The target was a DUF4286 domain-containing protein from Bacteroidota, with the sequence: MYIYNVTINIENSVHDQWLEWMKSEHIPAMLDTGKFSKALMTKVQVEEEMGGVTYSIQYRTDSKETLQRYYEENADELRAQSRVFEGKFVAFRTELEIVCEQ

The starting binder was a 123-residue nanobody (VHH): EVQLLESGGGEVQPGGSLRLSCAASGFTFSNNFMSWYRQAPGKQREWVSTISNQELTGSAESVKGRFTISRDNAKNTLYLQMSSLRAEDTAVYYCATRVKVRIGGEPVRVRYWGQGTLVTVKP

Co-folded model of the target and the binder:
């Protein structure tokens, strides 16, 4: 079991629109690929704002092979759809293996 | 009932222009992101452009600078102004949106498509 983690810092100026888009459009589109079984979106808690708001979106997938197919078949188009917010966010992507869940 | 009805397709020469329209009903149009997709013969449907409920826009690289998406919330209508058309723009163009519905009491966002309108750019 693996997690495709996306960390996004989104500018305050478009935060509410971006959050609505994430919940109503982008996360559903990611799940519609059939390559992810669940998505967990969390807001990173900080005491001071250093510019924008940071979120983590964790997409659960069954294998690295499935994640590779996502990169080959879906990722370019889904990432391109974020151009609605071009220049307003920074994204960082990490692949995680689930070692334990209790 | 959600309905999306595209119009404005037709035949055009290379370098020509067309304006597509999509009449929407059955949901709160002004609250929704609206998109255009297209499907050329033998190819998968591909994203063309999206407009937010506050008129932020984004487009695929292949159409950037040539196609302009817009909306008229008073008329519940989405537009795609296409210019500098090329043979590779030949496709059926679809209007699309996701609408929140309840299935078994749980909220689900379901993608809806129009019937499509054919744009043919002659060789």
């Amino acid at each position: 079991m693996y997690i495709y983690n996306v960390t996004i810092n989104i500018e305050n100026s478009v935060h509410d629109q971006w959050l609505e888009w994430m919940k109503s459009e982008h996360i559903p589109a990611m799940l519609d690929t059939g390559k992810f079984s669940k998505a967990l979106m969390t807001k990173v808690q900080v005491e001071e704002e250093m510019g924008g708001v940071t979120y983590s979106i964790q997409y659960r997938t069954d294998s690295k092979e499935t994640l590779q197919r996502y990169y080959e078949e879906n990722a370019d188009e889904l990432r391109a759809q974020s151009r609605v917010f071009e220049g307003k966010f920074v994204a960082f992507r990490t692949e995680l293996e689930i070692v334990c869940e209790q | 009932e959600v309905q999306l009805l595209e119009s404005g397709g037709g035949e055009v020469q290379p370098g020509g222009s067309l304006r597509l329209s999509c009449a929407a009903s059955g949901f709160t149009f002004s609250n929704n992101f609206m998109s255009w997709y297209r499907q050329a013969p033998g190819k998968q449907r591909e994203w063309v452009s999206t407009i937010s409920n506050q008129e932020l826009t984004g487009s695929a690289e292949s159409v950037k600078g040539r196609f302009t998406i817009s909306r008229d919330n008073a008329k519940n209508t989405l537009y795609l102004q296409m210019s500098s058309l090329r043979a590779e723009d030949t496709a059926v163009y679809y209007c699309a949106t996701r609408v929140k519905v309840r299935i078994g009491g749980e909220p689900v966002r379901v993608r809806y498509w129009g019937q499509g309108t054919l744009v043919t750019v002659k060789p």

All structures and binding effects described here were computed, not measured. Residues are numbered sequentially along each chain, not by an antibody scheme, and belong to the binder unless assigned to the target.

The site lay mainly on two helical stretches of the target, Gln17 to Asp32 and Glu77 to Phe85. In CDR1, Phe33 rested against target Trp21, Glu25 and Phe85. In CDR2, Ser52 and Gln54 hydrogen-bonded to target Gln17, Thr50 met target Val84, and Leu56 lay against target Gln17 and Phe85. In CDR3, Arg98 formed salt bridges with target Glu25 and Asp32, while Arg109 covered target Ser24 and Pro28. Framework residues Tyr37, Trp47 and Glu61 engaged the second stretch. Each step modified the best design so far, called the parent sequence.

The first step made the CDR2 replacement S59N, and predicted binding was essentially unchanged. Both serine and asparagine formed a backbone hydrogen bond with target Arg83, a contact that probably depended little on the side chain. Ser59 was retained.

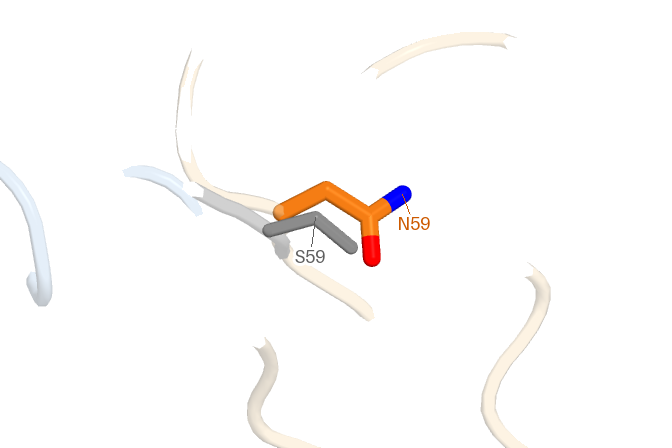
S59N, with the old side chain in gray and the new in orange; target residues, blue in other close-ups, are too distant to be drawn. The close-ups each come from a single predicted structure, whose polar contacts are dashed; some don't hold up in repeat predictions, and the text doesn't count them.

Q54E/V110A was assessed next, and the variant was predicted to outperform the parent sequence. Glu54 in CDR2 preserved the hydrogen bond and packing that glutamine had made with target Gln17, while position 110 in CDR3 had no lasting target contact before or after. A carboxylate may accept a stronger hydrogen bond from the target's amide, but the contacts did not explain the gain, and neither replacement was tested alone. Both were carried forward.

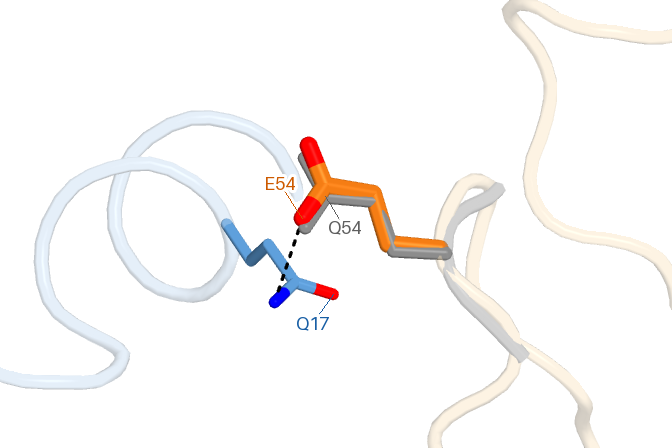
Q54E beside target Gln17.

T57A was evaluated for its effect on binding, and the prediction was favorable. This CDR2 position only grazed target Arg83 and Val84 with either side chain, but Phe33 gained packing against target Glu20. Removing the branched threonine may have let the neighboring loops settle differently on the target. Ala57 joined the parent sequence.

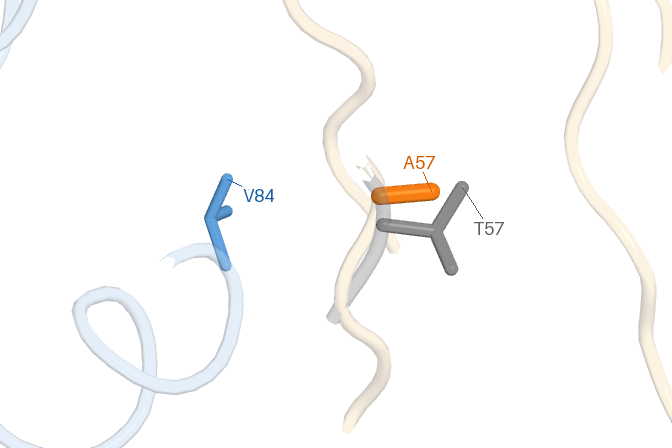
T57A beside target Val84.

With F33M in place, the modelled binder fell far short of the parent sequence. The CDR1 phenylalanine had lain against target Glu20, Trp21 and Glu25, whereas the methionine variant could not be placed reliably on the target. Methionine is hydrophobic but flexible, and it probably could not reproduce the fit of a flat, nonpolar ring against the target's tryptophan. Phe33 was kept.

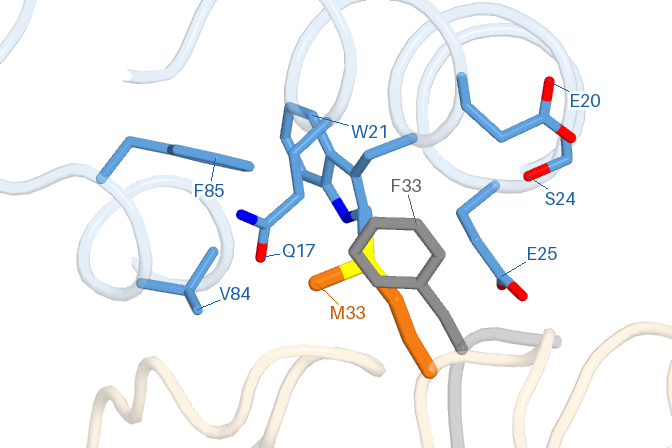
F33M among target residues including Glu20, Trp21, Glu25 and Phe85.

Installing E54R/G58Y in CDR2 gave what was predicted to be a far inferior binder. In the parent sequence, Glu54 hydrogen-bonded to target Gln17, and Gly58 lightly brushed target Arg83 and Val84. The variant had no dependable binding geometry. Either the charge reversal or the added bulk could have been responsible, and the pair was discarded.

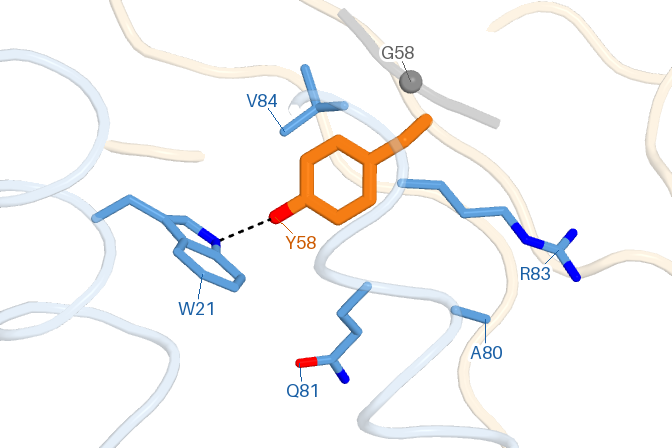
G58Y with target Trp21, Ala80, Gln81, Arg83 and Val84.

Under G58Y alone, computed affinity dropped sharply. The marginal contact of glycine with target Arg83 and Val84 gave way to a complex too uncertain to interpret. This replacement was therefore enough to account for the preceding loss, although the effect of E54R remained unknown. Glycine, which has no side chain, may have allowed a close approach to the helix or a backbone shape that tyrosine could not adopt. It stayed in the parent sequence.

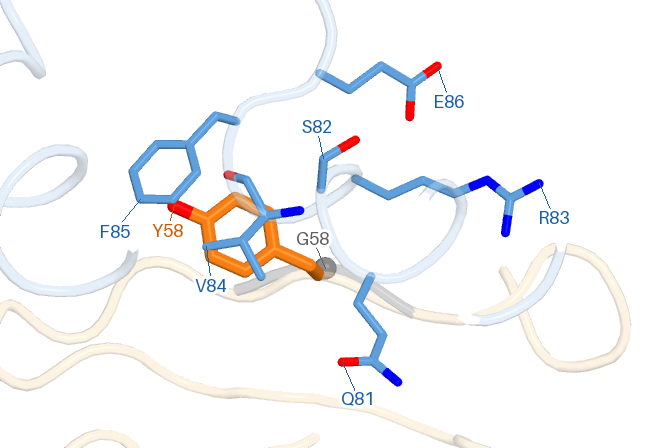
G58Y laid onto the pose of the parent sequence, with target residues Gln81 through Glu86.

The next change was S59T/R98S, and the outcome was a steep decline in predicted binding. Ser59 by now only skimmed target Arg83. Arg98, in contrast, hydrogen-bonded to the backbone of target Glu25, lay along target Glu25, Pro28 and Ala29, and formed a salt bridge with target Asp32. No reliable arrangement emerged for the variant. Shortening the arginine seemed the likelier cause, though this step did not separate the two replacements, and neither was kept.

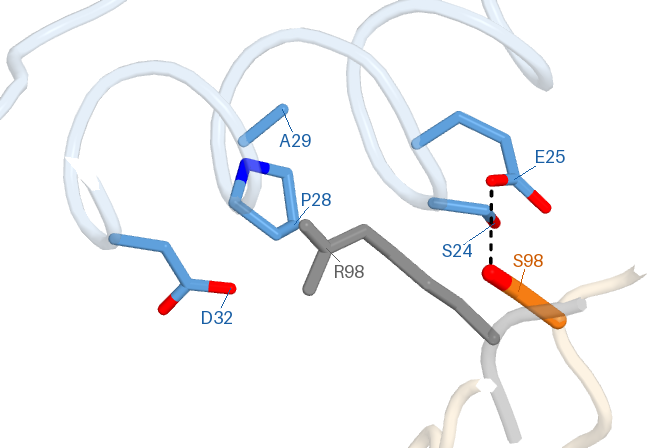
R98S with target Ser24, Glu25, Pro28, Ala29 and Asp32.

When E54Y/R111H was assessed, the binder was predicted to underperform the parent sequence by a wide margin. Tyr54 still touched target Gln17 but lacked the hydrogen bond made by glutamate. In CDR3, Arg111 had formed a salt bridge with target Glu25, whereas the shorter, mostly neutral histidine made no persistent contact. Phe33 also lost its packing against target Glu20. The loss of polar contacts at both positions plausibly contributed, in unknown proportions, and the parent sequence stood.

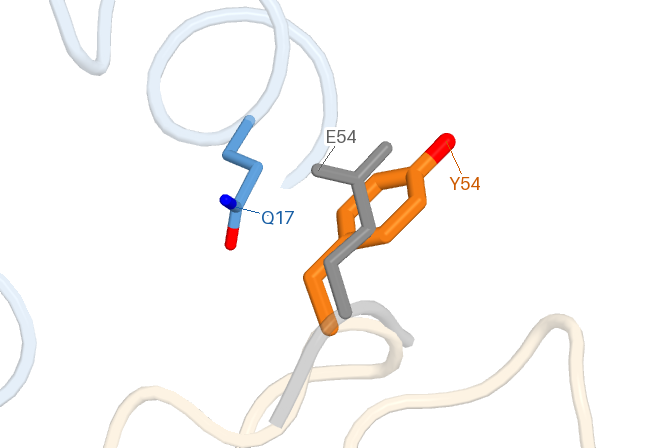
E54Y beside target Gln17.

T97V/R111E was then evaluated, and the computed effect on binding was strongly unfavorable. Both CDR3 residues had been near target Glu25, Thr97 in glancing contact and Arg111 in a salt bridge. The variant could not be positioned with confidence. Glutamate at position 111 would be expected to repel its former partner, although a cost from removing the threonine hydroxyl could not be excluded. Both replacements were dropped.

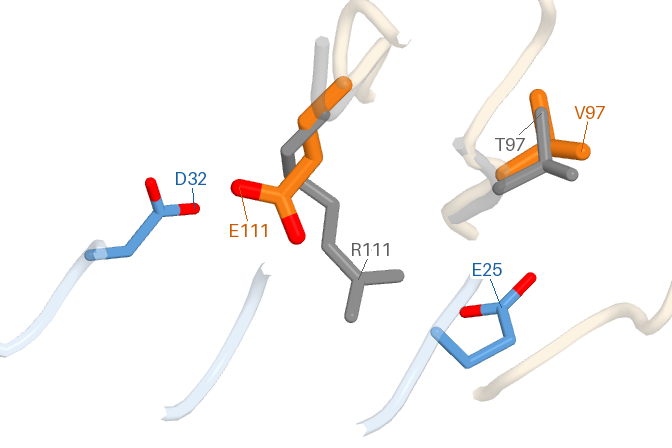
T97V/R111E with target Glu25 and Asp32.

With R98N/R109L in place, the binder appeared in the prediction to bind less well than the parent sequence. Asn98 hydrogen-bonded to the backbone of target Ser24 instead of target Glu25. It still touched the latter, but lost the salt bridge to target Asp32 and the packing against target Pro28 and Ala29. Leu109 kept contact with target Ser24 while giving up target Pro28 and the salt bridge that Arg109 had made with target Glu20. The hydrogen bond from Tyr37 to target Gln81 also disappeared. The two shorter, uncharged side chains apparently covered less of this acidic helix, and they were not adopted.

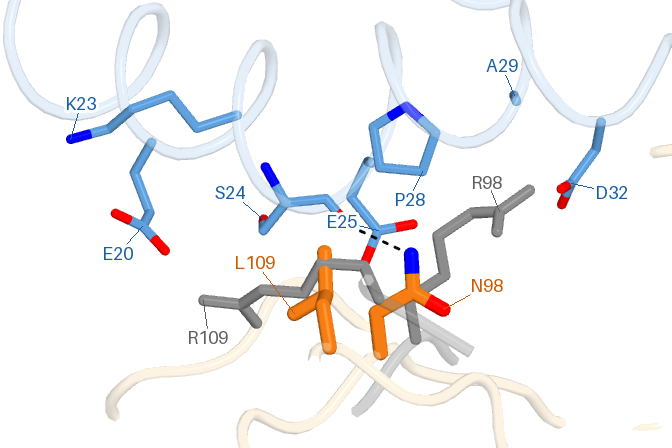
R98N/R109L with target residues including Glu20, Ser24, Glu25, Pro28 and Asp32.

Installing S59H produced a binder predicted to be about equivalent to the parent sequence. Histidine, like serine, made only slight contact with target Arg83. Together with the asparagine result, this suggested that the side chain at position 59 had room to vary and contributed little. Serine remained.

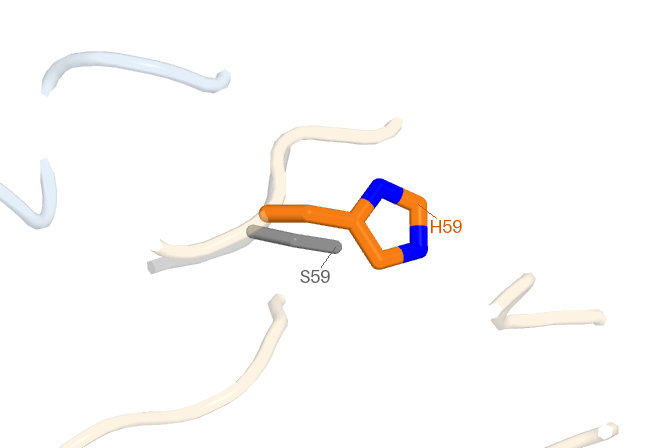
S59H, with no target residue near enough to be drawn.

Under G58R/S59D, predicted affinity fell steeply. Gly58 had sat at the edge of contact with target Arg83 and Val84, Ser59 had just reached target Arg83, and the variant yielded no trustworthy pose. As with tyrosine, a large residue at position 58 may have crowded the helix, and arginine could also have repelled target Arg83. The contribution of Asp59 was not isolated, and the pair was set aside.

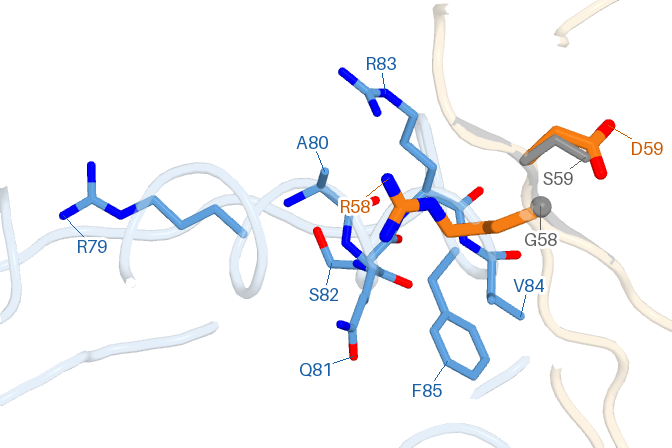
G58R/S59D laid onto the pose of the parent sequence, with target residues Arg79 through Phe85.

The binder next received F33H/T97H, and the result was a large decline in computed binding. Phe33 had packed against target Glu20, Trp21 and Glu25, with Thr97 at the fringe of that last residue. The new contacts could not be assigned reliably. Histidine offers a smaller, more polar ring at position 33 and adds bulk at position 97, so either replacement might have disturbed this patch. Neither was carried forward.

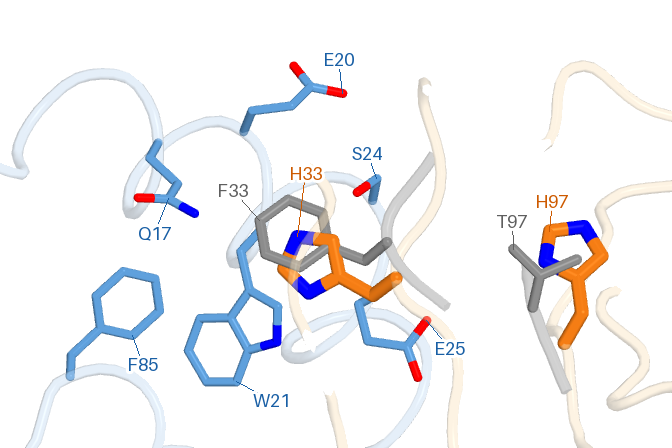
F33H/T97H with target residues including Glu20, Trp21, Glu25 and Phe85.

L56Q/R98M was assessed, and the binder was predicted to perform far below the parent sequence. Leu56 had lain against target Gln17, Val84 and Phe85, and Arg98 had reached along the helix to target Asp32. No well-defined complex was obtained. Glutamine brought a polar group to a largely hydrophobic patch, while methionine kept much of the arginine's length without its charge. Either could explain the loss, and both were rejected.

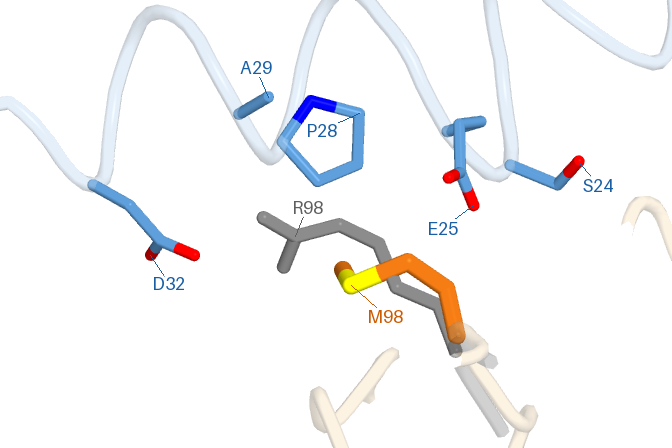
R98M with target Ser24, Glu25, Pro28, Ala29 and Asp32.

R98V was evaluated alone, and the prediction was strongly unfavorable. The variant had no credible placement on the target. Valine can supply neither the salt bridge to target Asp32 nor a side-chain hydrogen bond to the backbone of target Glu25. This step isolated position 98 and supported the inference that arginine's reach and charge mattered there. Arg98 was retained.

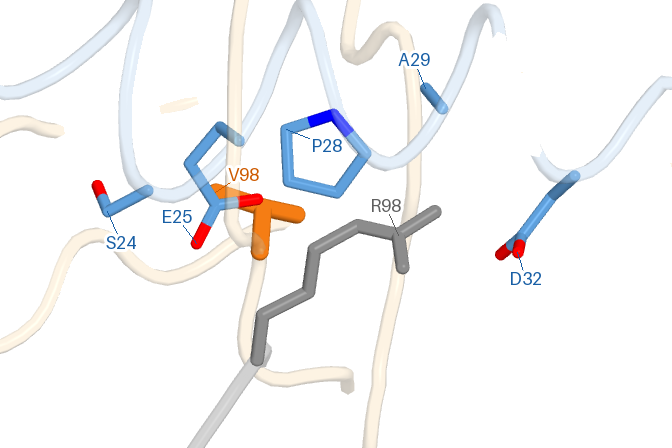
R98V laid onto the pose of the parent sequence, with target residues including Glu25, Pro28 and Asp32.

With L56W in place, the modelled binder trailed the parent sequence by a large margin. Leucine had fitted against target Gln17, Val84 and Phe85, but the position of the tryptophan variant was unresolved. Hydrophobic character alone seemed insufficient, probably because the indole ring was too large for the space. Leu56 was kept.

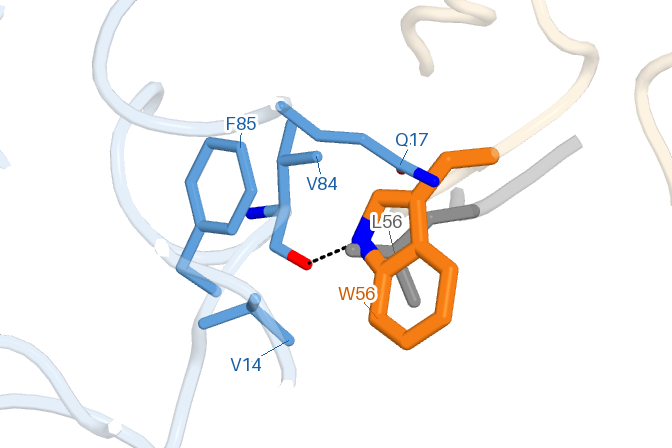
L56W with target Val14, Gln17, Val84 and Phe85.

Installing R109Y gave a binder predicted to be superior to the parent sequence. Tyrosine preserved the packing against target Ser24 and Pro28 and added target Lys23. The gain came despite the loss of the arginine's salt bridge to target Glu20 and of the hydrogen bond from Tyr37 to target Gln81. A broad ring may have covered this helical surface better while removing a positive charge near the target's lysine. Tyr109 entered the parent sequence.

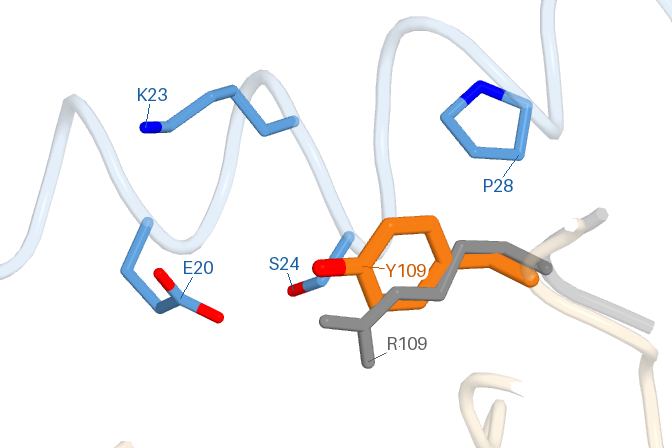
R109Y with target Glu20, Lys23, Ser24 and Pro28.

Under R98I, computed affinity went down sharply. In the updated parent sequence, Arg98 still lay against target Glu25 and Pro28 and paired with target Asp32, whereas the isoleucine variant could not be placed with any certainty. As with valine, a branched hydrophobic residue apparently could not stand in for the long, charged side chain. The replacement was not kept.

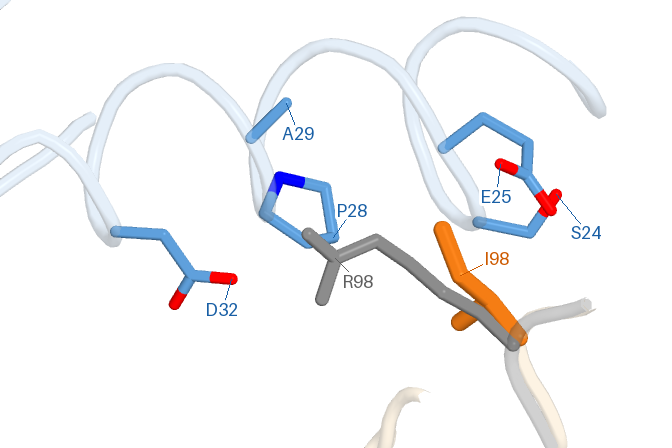
R98I laid onto the pose of the parent sequence, with target residues including Glu25, Pro28 and Asp32.

The best design overall carried Q54E/T57A/R109Y/V110A. It had a confidently modelled interface and was predicted to bind far better than the starting nanobody. Its sequence was: EVQLLESGGGEVQPGGSLRLSCAASGFTFSNNFMSWYRQAPGKQREWVSTISNEELAGSAESVKGRFTISRDNAKNTLYLQMSSLRAEDTAVYYCATRVKVRIGGEPVYARYWGQGTLVTVKP

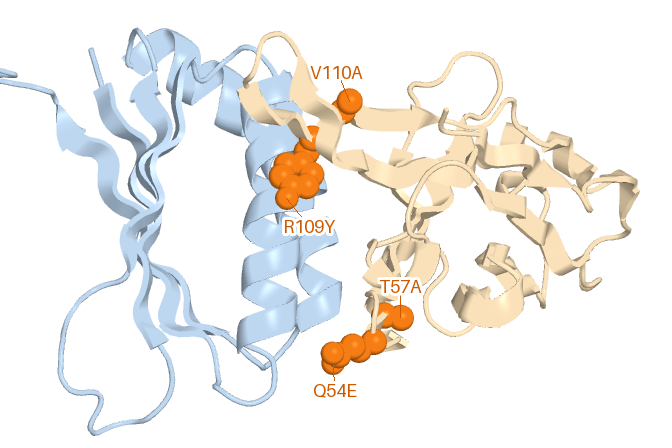
The final complex, with the target in pale blue, the binder in pale orange and the side chains that differ from the start as orange spheres.

Taken together, the predictions favored a binder that combined closely fitted nonpolar side chains with positive charges facing the target's acidic helix. The nonpolar contacts came from a phenyl ring at position 33 against target Trp21 and Phe85 and a medium-sized aliphatic residue at position 56 against target Val84 and Phe85. Arginines at positions 98 and 111 paired with target Asp32 and Glu25, respectively, whereas tyrosine was preferred at position 109, over target Lys23, Ser24 and Pro28. In CDR2, the favored design had a small residue at position 57 and a hydrogen-bonding glutamate at position 54 facing target Gln17, the latter introduced only together with Ala110. Trp47, Thr50 and Ser52 also formed part of the interface but were never varied, and position 59 tolerated asparagine or histidine without benefit. The predictions argued against shortening or neutralizing Arg98, replacing Phe33, and adding bulk at Leu56 or Gly58. On the evidence of paired replacements only, they also disfavored removing the positive charge at position 111.